The target is the molybdopterin synthase sulfur carrier subunit from Archaea: MNIKIRAFGRYKDLMGKSEIKIKLKKGKTIWDVIDLLTEKYPILEKEKRFIIVSRNHTYASLETKLQDGDVITIFPPIVSGG

The starting antibody Fv, with its heavy (H:) and light (L:) chains each numbered sequentially: VH: EVQLVESGGGLVQPGGSLRLSCAASEFISSIPFMSWVRQAPGKGLEWVSVIDDEGDTDYADSVKGRFTISRDSSKNTLYLQMNSLRAEDTAVYYCARGTSSGYFDYWGQGTLVTVSS VL: DIQMTQPPSPLFASVGDRVTITCRASQSIYPFLAWYQQKPGKAPKLLIYKASTLQSGVPSRFSGSGSETEFTLTISSLQPDDFATYYCQQYVEDPDTFGQGTKVEIK

A model of the two together, with the target as the first chain:
Amino acid sequence: MNIKIRAFGRYKDLMGKSEIKIKLKKGKTIWDVIDLLTEKYPILEKEKRFIIVSRNHTYASLETKLQDGDVITIFPPIVSGG
Amino acid sequence: EVQLVESGGGLVQPGGSLRLSCAASEFISSIPFMSWVRQAPGKGLEWVSVIDDEGDTDYADSVKGRFTISRDSSKNTLYLQMNSLRAEDTAVYYCARGTSSGYFDYWGQGTLVTVSS
Amino acid sequence: DIQMTQPPSPLFASVGDRVTITCRASQSIYPFLAWYQQKPGKAPKLLIYKASTLQSGVPSRFSGSGSETEFTLTISSLQPDDFATYYCQQYVEDPDTFGQGTKVEIK
Repeated sequence: MNIKIRAFGRYKDLMGKSEIKIKLKKGKTIWDVIDLLTEKYPILEKEKRFIIVSRNHTYASLETKLQDGDVITIFPPIVSGG
Repeated sequence: EVQLVESGGGLVQPGGSLRLSCAASEFISSIPFMSWVRQAPGKGLEWVSVIDDEGDTDYADSVKGRFTISRDSSKNTLYLQMNSLRAEDTAVYYCARGTSSGYFDYWGQGTLVTVSS
Repeated sequence: DIQMTQPPSPLFASVGDRVTITCRASQSIYPFLAWYQQKPGKAPKLLIYKASTLQSGVPSRFSGSGSETEFTLTISSLQPDDFATYYCQQYVEDPDTFGQGTKVEIK
């Protein structure tokens, strides 16, 4: 299945790209996408538990199974002053 | 701990049929992938077939049209129906549990299938 | 299909040696690589998944590393229990494919 990964905010800068296309077998989840990204871009490893993820414009759990054509978007968390 | 126990191997003539069984210690319908992987004598591992938790199946090109994977949730058992057997199908057949990501974390002991005149 | 290549068997070693086994993929698979150990007459046993993550219960002398298409399994100090055949497997896309295996034998 073909998956599109989009990066927003500082993640776009850290990765040097706004979009990546990948091919993955059935059964892979958003966890697998995060694992792929943090292994390919080690700077993201410290962000791993804070990454906000949407699937096709809807917030999604990391256990969500991927489907062909899915667009997975990663966002940094918003930090507010006190 | 997951336990997987294969049975149904034996000696069969070319063109014959066998059905392999794999009994699982956990509920088989909730397992992301159940696969058959075979190993010819003195050779490496070759993936044969898979059934997922939605009931979708797939097969290696070498066995398509001859082998059928299935499961029976009431018996908690995976099956491999092997028809039109050939000498090159001679192997130890393992059932293996696959994680959602796709690697095999538990394997059965294997059952030997010998296809010979 | 993704081809997985391991060095020719056997690899001869002595107890206490540092042993390195390599595996090459025909295209990028990182990090979706697993390593299995198989002893004669036994089923394969998962050692490492995700290229470098040890499966529960696997001794710490085993480690995995790699990038893109090139992967290694390392045994830091070979023990008598480690004489076996080692297989790599890609699980990035179907069909699942295995390396041909690398047998570690006593020197």

All structures here are computed, so every effect on binding is a prediction rather than a measurement.

The first design, H:F33→Y + L:F32→L, produces far looser predicted binding than the starting antibody. Originally H:F33 rests on the target's G27, while L:F32 lies against the target's L24, K28, D32 and L36. With a hydroxyl added to one ring and the other replaced by a smaller aliphatic group, the model cannot place the antibody reliably. Lost packing is a plausible cause, but either substitution could be responsible. The starting antibody remains the working design.

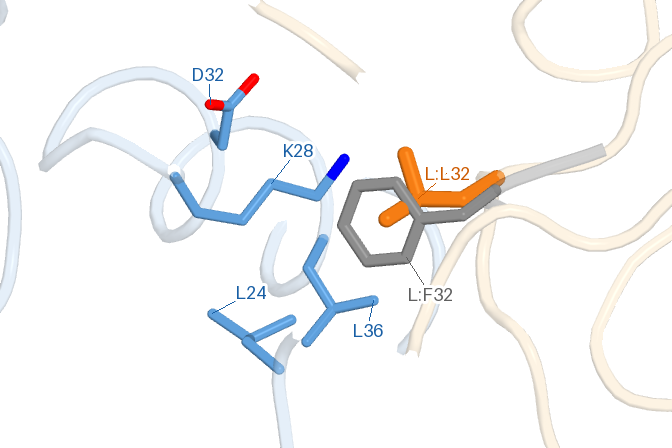
L:F32→L beside target residues L24, K28, D32 and L36, with the old side chain in gray, the new one in orange and the target's residues in blue. Each close-up shows one of several predicted models, with close polar atoms joined by dashes; the discussion ignores those that don't recur across predictions.

The model says H:F33→H + L:E93→V strengthens the interface. Where phenylalanine leaned on target G27, histidine offers a polar ring that hydrogen-bonds to the backbone of target K26. L:E93 only grazed the target's K23 and K25, whereas valine packs against K23. Lysine has a long hydrocarbon stem beneath its charge, so it can suit a nonpolar neighbor. Either change may supply the gain, and both enter the working design.

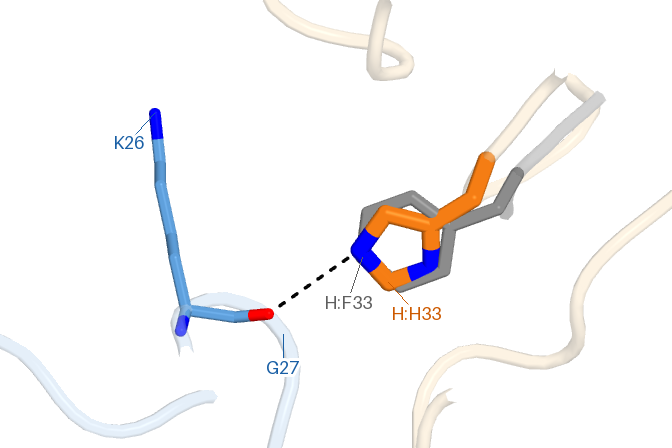
H:F33→H with the target's K26 and G27.

H:H33→A + L:V92→L is predicted to bind about as well as the working design. Alanine gives up the histidine's hydrogen bond to target K26. Leucine keeps the bond from L:92 to target K25, which joins backbone to backbone and needs no particular side chain. Elsewhere, H:S100 gains a backbone bond with target K28, and L:D94 stops packing against K25. These shifts may offset one another, and the pair is not kept.

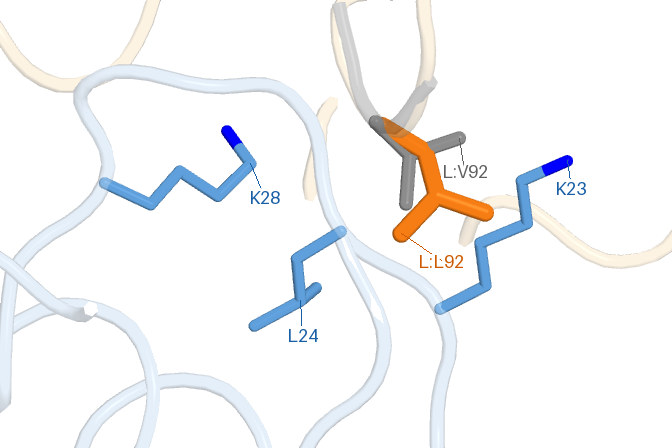
L:V92→L near the target's K23, L24 and K28.

L:F32→K + L:D94→E makes for a much worse binder in the model. L:F32 had covered the target's K28, D32 and L36, and L:D94 had both packed and formed a salt bridge with target K25. No dependable arrangement of the new complex emerges. Glutamate preserves the negative charge, while lysine removes a ring and puts a positive charge near target K28. That makes L:K32 the likelier culprit, although this design does not isolate it.

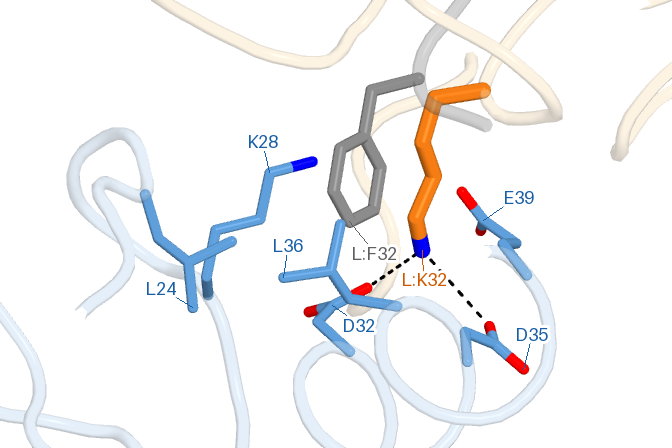
L:F32→K among the target's L24, K28, D32, D35, L36 and E39.

Compared with the working design, H:S100→N + L:D94→E produces roughly equivalent predicted binding. The serine's hydrogen bond to the backbone of target G27 gives way to a main-chain bond between asparagine and target K28. L:E94 still lies against target K25 but trades the salt bridge for a bond to the K26 backbone, and the backbone of H:G102 picks up K25. Neither substitution is adopted. Since L:E94 is tolerated here, suspicion grows that L:K32 caused the previous loss.

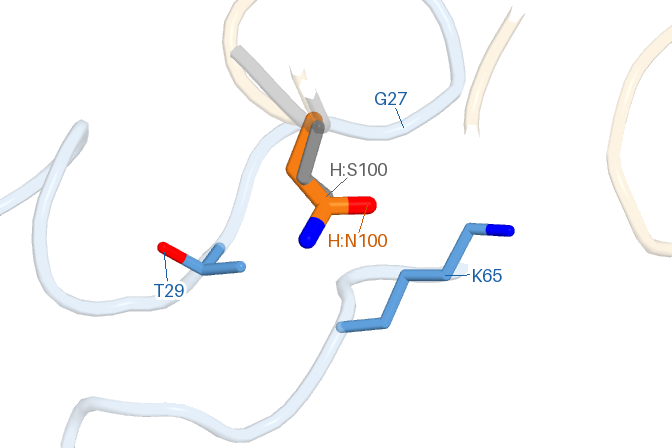
H:S100→N with the target's G27, T29 and K65.

According to the model, H:S100→F weakens the interface. The ring finds packing on the target's T29 and K65, and H:E54 gains a salt bridge to K65. However, the serine's bond to the target's G27 backbone disappears, as does the bond from H:H33 to the K26 backbone. Added bulk apparently fails to repay the loss of a close polar fit along this target loop, so serine stays.

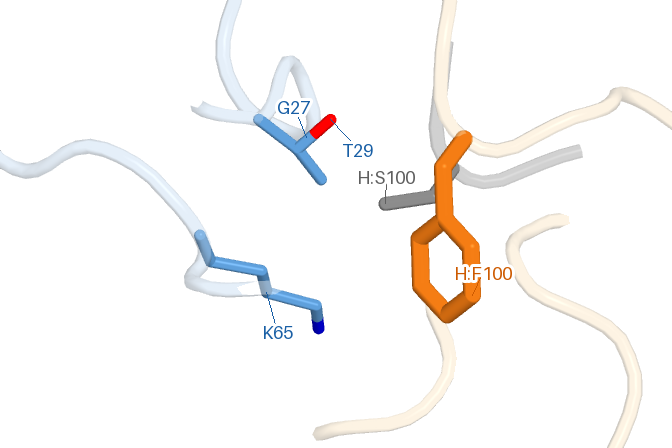
H:S100→F beside the target's G27, T29 and K65.

L:Y91→P is expected to make the antibody bind far worse. The tyrosine hydrogen-bonds to target K28 through its backbone, and the proline variant has no trustworthy docked structure. A backbone contact does not make a position free to vary: proline restricts the main chain's angles, and removing a large ring may also deprive the loop of support. Either effect could explain the loss.

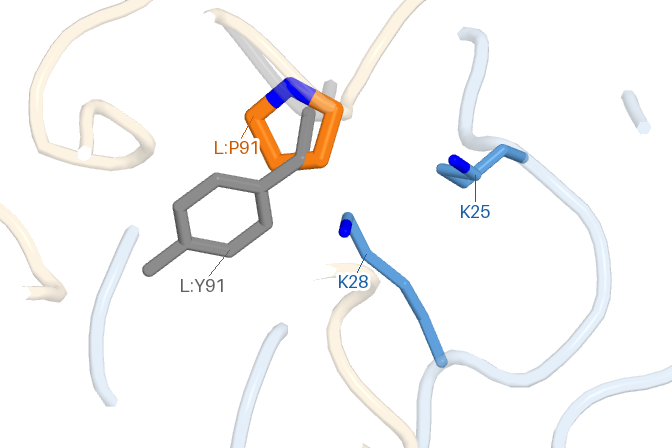
L:Y91→P laid onto the earlier design's pose, with the target's K25 and K28.

H:S101→G makes for a worse predicted binder. The backbone hydrogen bond to target K28 survives, but the bond to target D32 goes with the serine side chain. A small hydroxyl is a good donor for a carboxylate, and this single substitution suggests that the pairing matters. Glycine's extra flexibility may add to the cost. The working design keeps its serine.

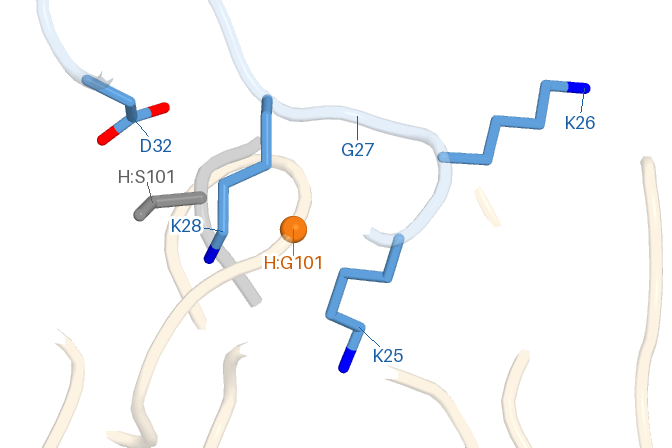
H:S101→G with the target's K25, K26, G27, K28 and D32.

L:F32→W + L:V92→N produces tighter computed binding than the working design. Tryptophan packs on the target's K28 and D32, as phenylalanine did, though the L36 contact is absent in this structure. Asparagine retains the backbone bond with target K25. Around target K26, L:D94 gains a bond to the backbone, while H:H33 loses its hydrogen bond and H:E54 its salt bridge. A broader ring may cover the stem of K28 better, but the contacts do not clearly explain the gain or assign it to one substitution. Both are carried forward.

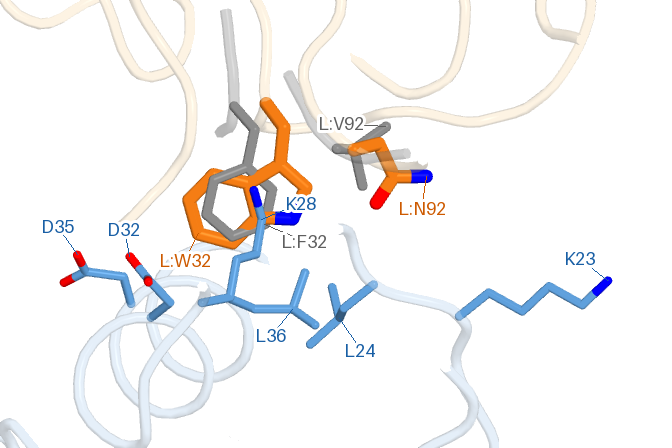
L:F32→W + L:V92→N among the target's K23, L24, K28, D32, D35 and L36.

The model finds that L:P31→F strengthens the interface. Proline touched only target E39, whereas phenylalanine spreads across D35, L36 and E39 on the target's helix. Its neighbor L:Y30 lets go of E39 and settles against the target's I22 and L36, and L:K50 no longer packs on D35. The benefit probably comes from burying more nonpolar surface, both under the new ring and under the tyrosine. L:F31 joins the working design.

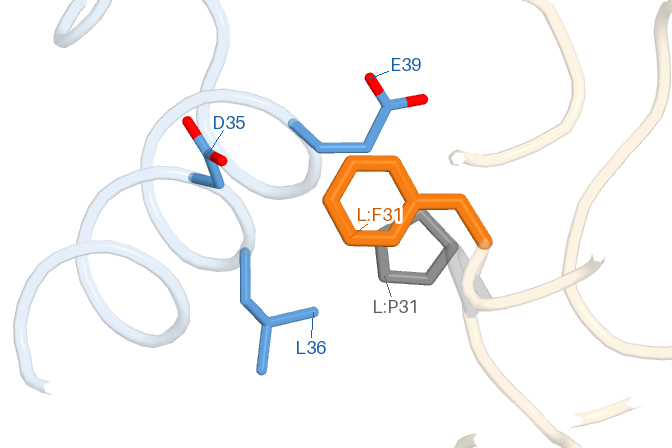
L:P31→F against the target's D35, L36 and E39.

With H:P32→I + H:S100→T, the antibody is predicted to bind far worse. Isoleucine, like the proline before it, hardly reaches target K65. Threonine loses the serine's hydrogen bonds to the backbone of target G27 and K28, and merely skims the stretch from K26 to T29. Its extra methyl group may crowd a snug site even though the hydroxyl is preserved. Replacing proline could also reshape the first heavy-chain binding loop, so the blame cannot be divided. Both substitutions are dropped.

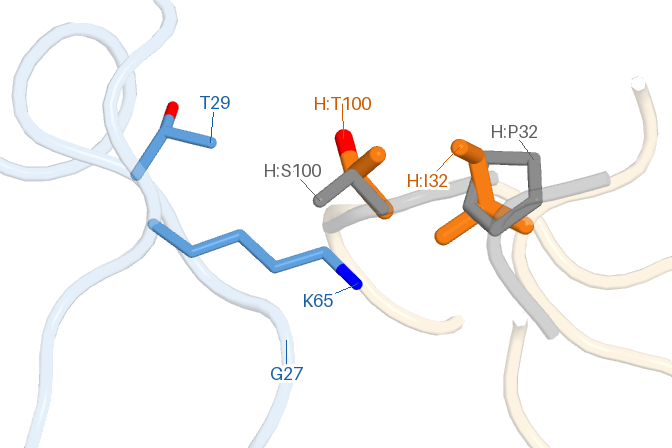
H:P32→I + H:S100→T with the target's G27, T29 and K65.

H:E54→D makes for an essentially unchanged binder in the model. The glutamate has no lasting contact in the working design, and the shorter aspartate forms a salt bridge with target K65. An exposed charge pair often yields little, because both partners must give up favorable interactions with water. That may be the case here, and H:E54 is retained.

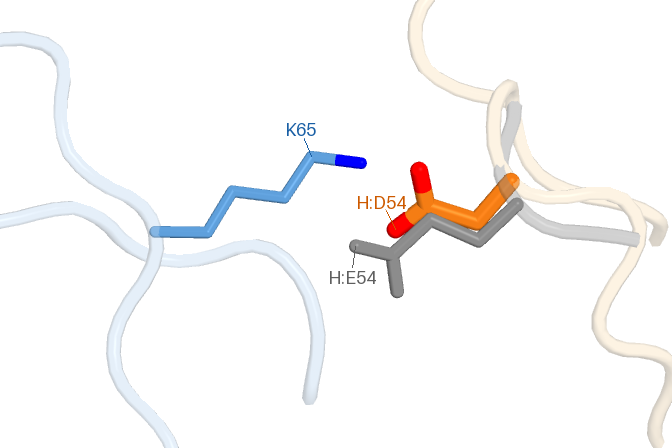
H:E54→D and the target's K65.

Set against the working design, H:D53→M produces about the same predicted binding. The aspartate's salt bridge to target K65 is lost, and methionine only brushes that lysine. Meanwhile H:E54 takes over the bridge, and H:S101 gains a hydrogen bond to target K28. Neighboring acids seem able to stand in for each other, which can mask the cost of removing one. The substitution is not kept.

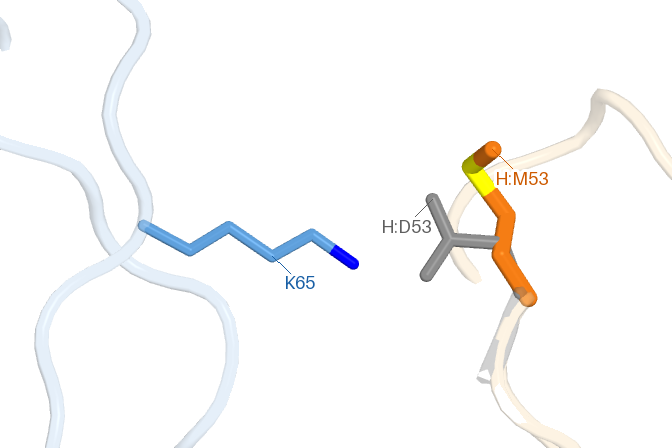
H:D53→M beside the target's K65.

The model says H:D56→E leaves the interface about as strong as before. Aspartate forms a salt bridge with target K26, while the longer glutamate makes only glancing contact despite carrying the same charge. The bridge appears to contribute little, perhaps because H:D52 also pairs with this lysine. The working design is unchanged.

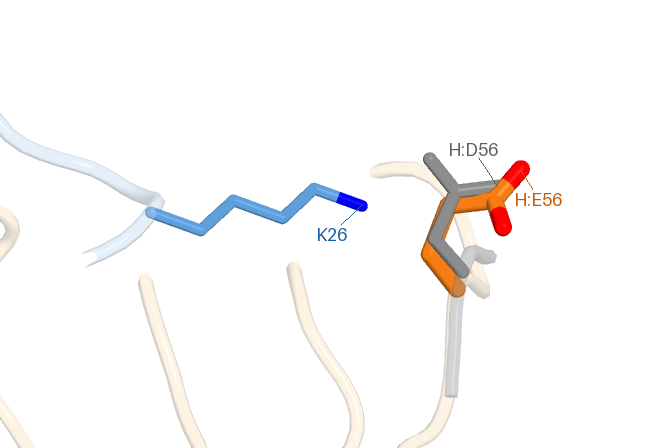
H:D56→E near the target's K26.

H:D56→Q makes no appreciable difference to predicted binding. Glutamine removes the charge altogether, and the salt bridge with target K26 again dwindles to a faint touch. An acid and a neutral amide of similar length thus fare alike, supporting the inference that this position's charge is dispensable. With nothing gained, H:D56 stays.

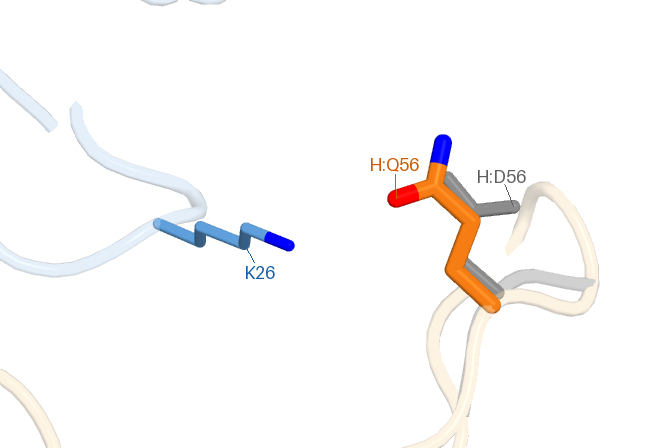
H:D56→Q with the target's K26.

H:E54→D + L:Q55→E makes for a binder of much the same computed strength. H:D54 again reaches target K65 with a salt bridge that the glutamate lacked. L:55 has no persistent contact with the target as either glutamine or glutamate. Adding negative charge away from the contact surface seems to offer little, even against a site rich in lysine, and the pair is set aside.

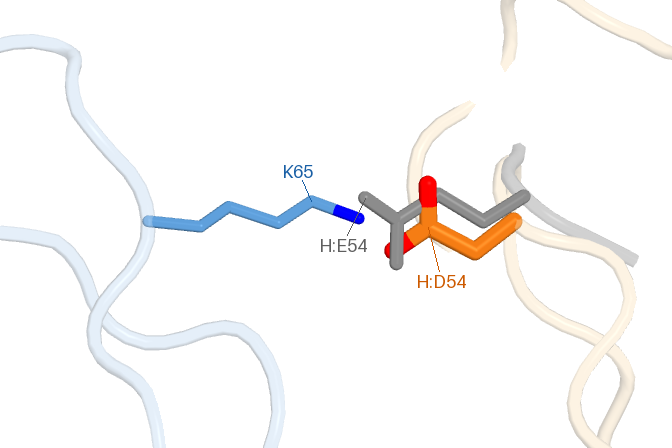
H:E54→D next to the target's K65.

H:D53→S + L:F31→L produces looser predicted binding than the working design. Serine replaces the salt bridge to target K65 with a hydrogen bond. Leucine still meets the target's L36 and E39 but no longer covers D35. Elsewhere, L:Y30 loses its packing on target I22, L:D94 its packing on K25, and H:S100 its backbone bond with K28. Because H:D53 tolerated methionine, the missing ring at L:31 is the likelier cause, though serine is not tested alone. Neither substitution is kept.

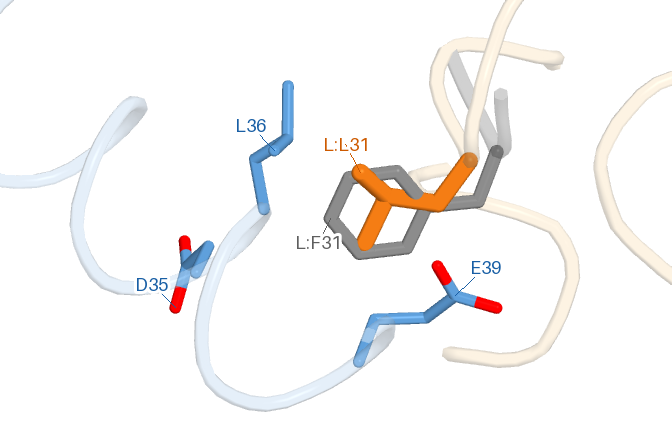
L:F31→L against the target's D35, L36 and E39.

The best design overall carries H:F33→H + L:P31→F + L:F32→W + L:V92→N + L:E93→V, and it is predicted to bind far better than the starting antibody, with a confidently modeled interface.

Its sequence is: VH: EVQLVESGGGLVQPGGSLRLSCAASEFISSIPHMSWVRQAPGKGLEWVSVIDDEGDTDYADSVKGRFTISRDSSKNTLYLQMNSLRAEDTAVYYCARGTSSGYFDYWGQGTLVTVSS VL: DIQMTQPPSPLFASVGDRVTITCRASQSIYFWLAWYQQKPGKAPKLLIYKASTLQSGVPSRFSGSGSETEFTLTISSLQPDDFATYYCQQYNVDPDTFGQGTKVEIK

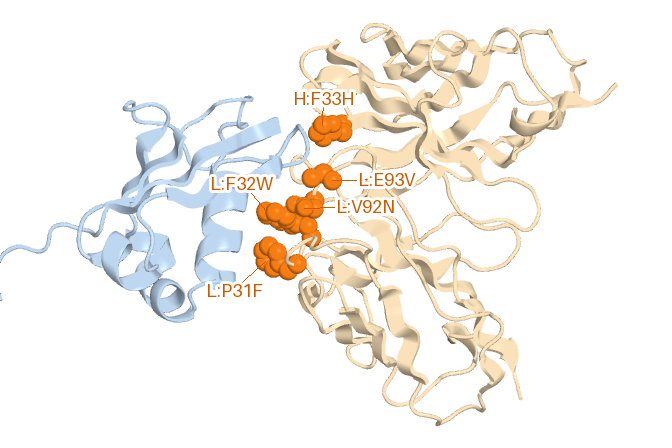
The whole final complex, with the target in pale blue, the binder in pale orange and the side chains that differ from the start as orange spheres.

Against this target, the predictions favor an aromatic patch on the light chain. L:Y30 covers the target's I22 and L36, L:F31 lies along the helix at D35, L36 and E39, and L:W32, in the final complex, spans I22, L24, K28, D32 and L36. Designs with leucine at L:31, or leucine or lysine at L:32, all fare worse, although each carries a second substitution. Beside this patch, L:K50 pairs with target D35 and the nonpolar L:V93 rests on target K23.

Along the target's loop from K25 to K28, the predictions favor backbone hydrogen bonds and small polar side chains. Serine suits H:100, which bonds to the backbone of target G27 and K28, and H:101, which also reaches target D32. L:Y91 and L:N92 bond through their own backbones, and L:92 accepts several side chains. Acids meet the target's lysines, with L:D94 and L:D96 at K25, H:D52 and H:D56 at K26, and H:D53 at K65, yet the single substitutions at H:53, H:54 and H:56 scarcely move predicted binding.

The changes to avoid, according to the models, are proline at L:91, glycine at H:101, phenylalanine at H:100, and threonine at H:100 combined with isoleucine at H:32. They favor keeping the serines and the backbone fit intact while broad rings cover the target's helix and the nonpolar surface next to it.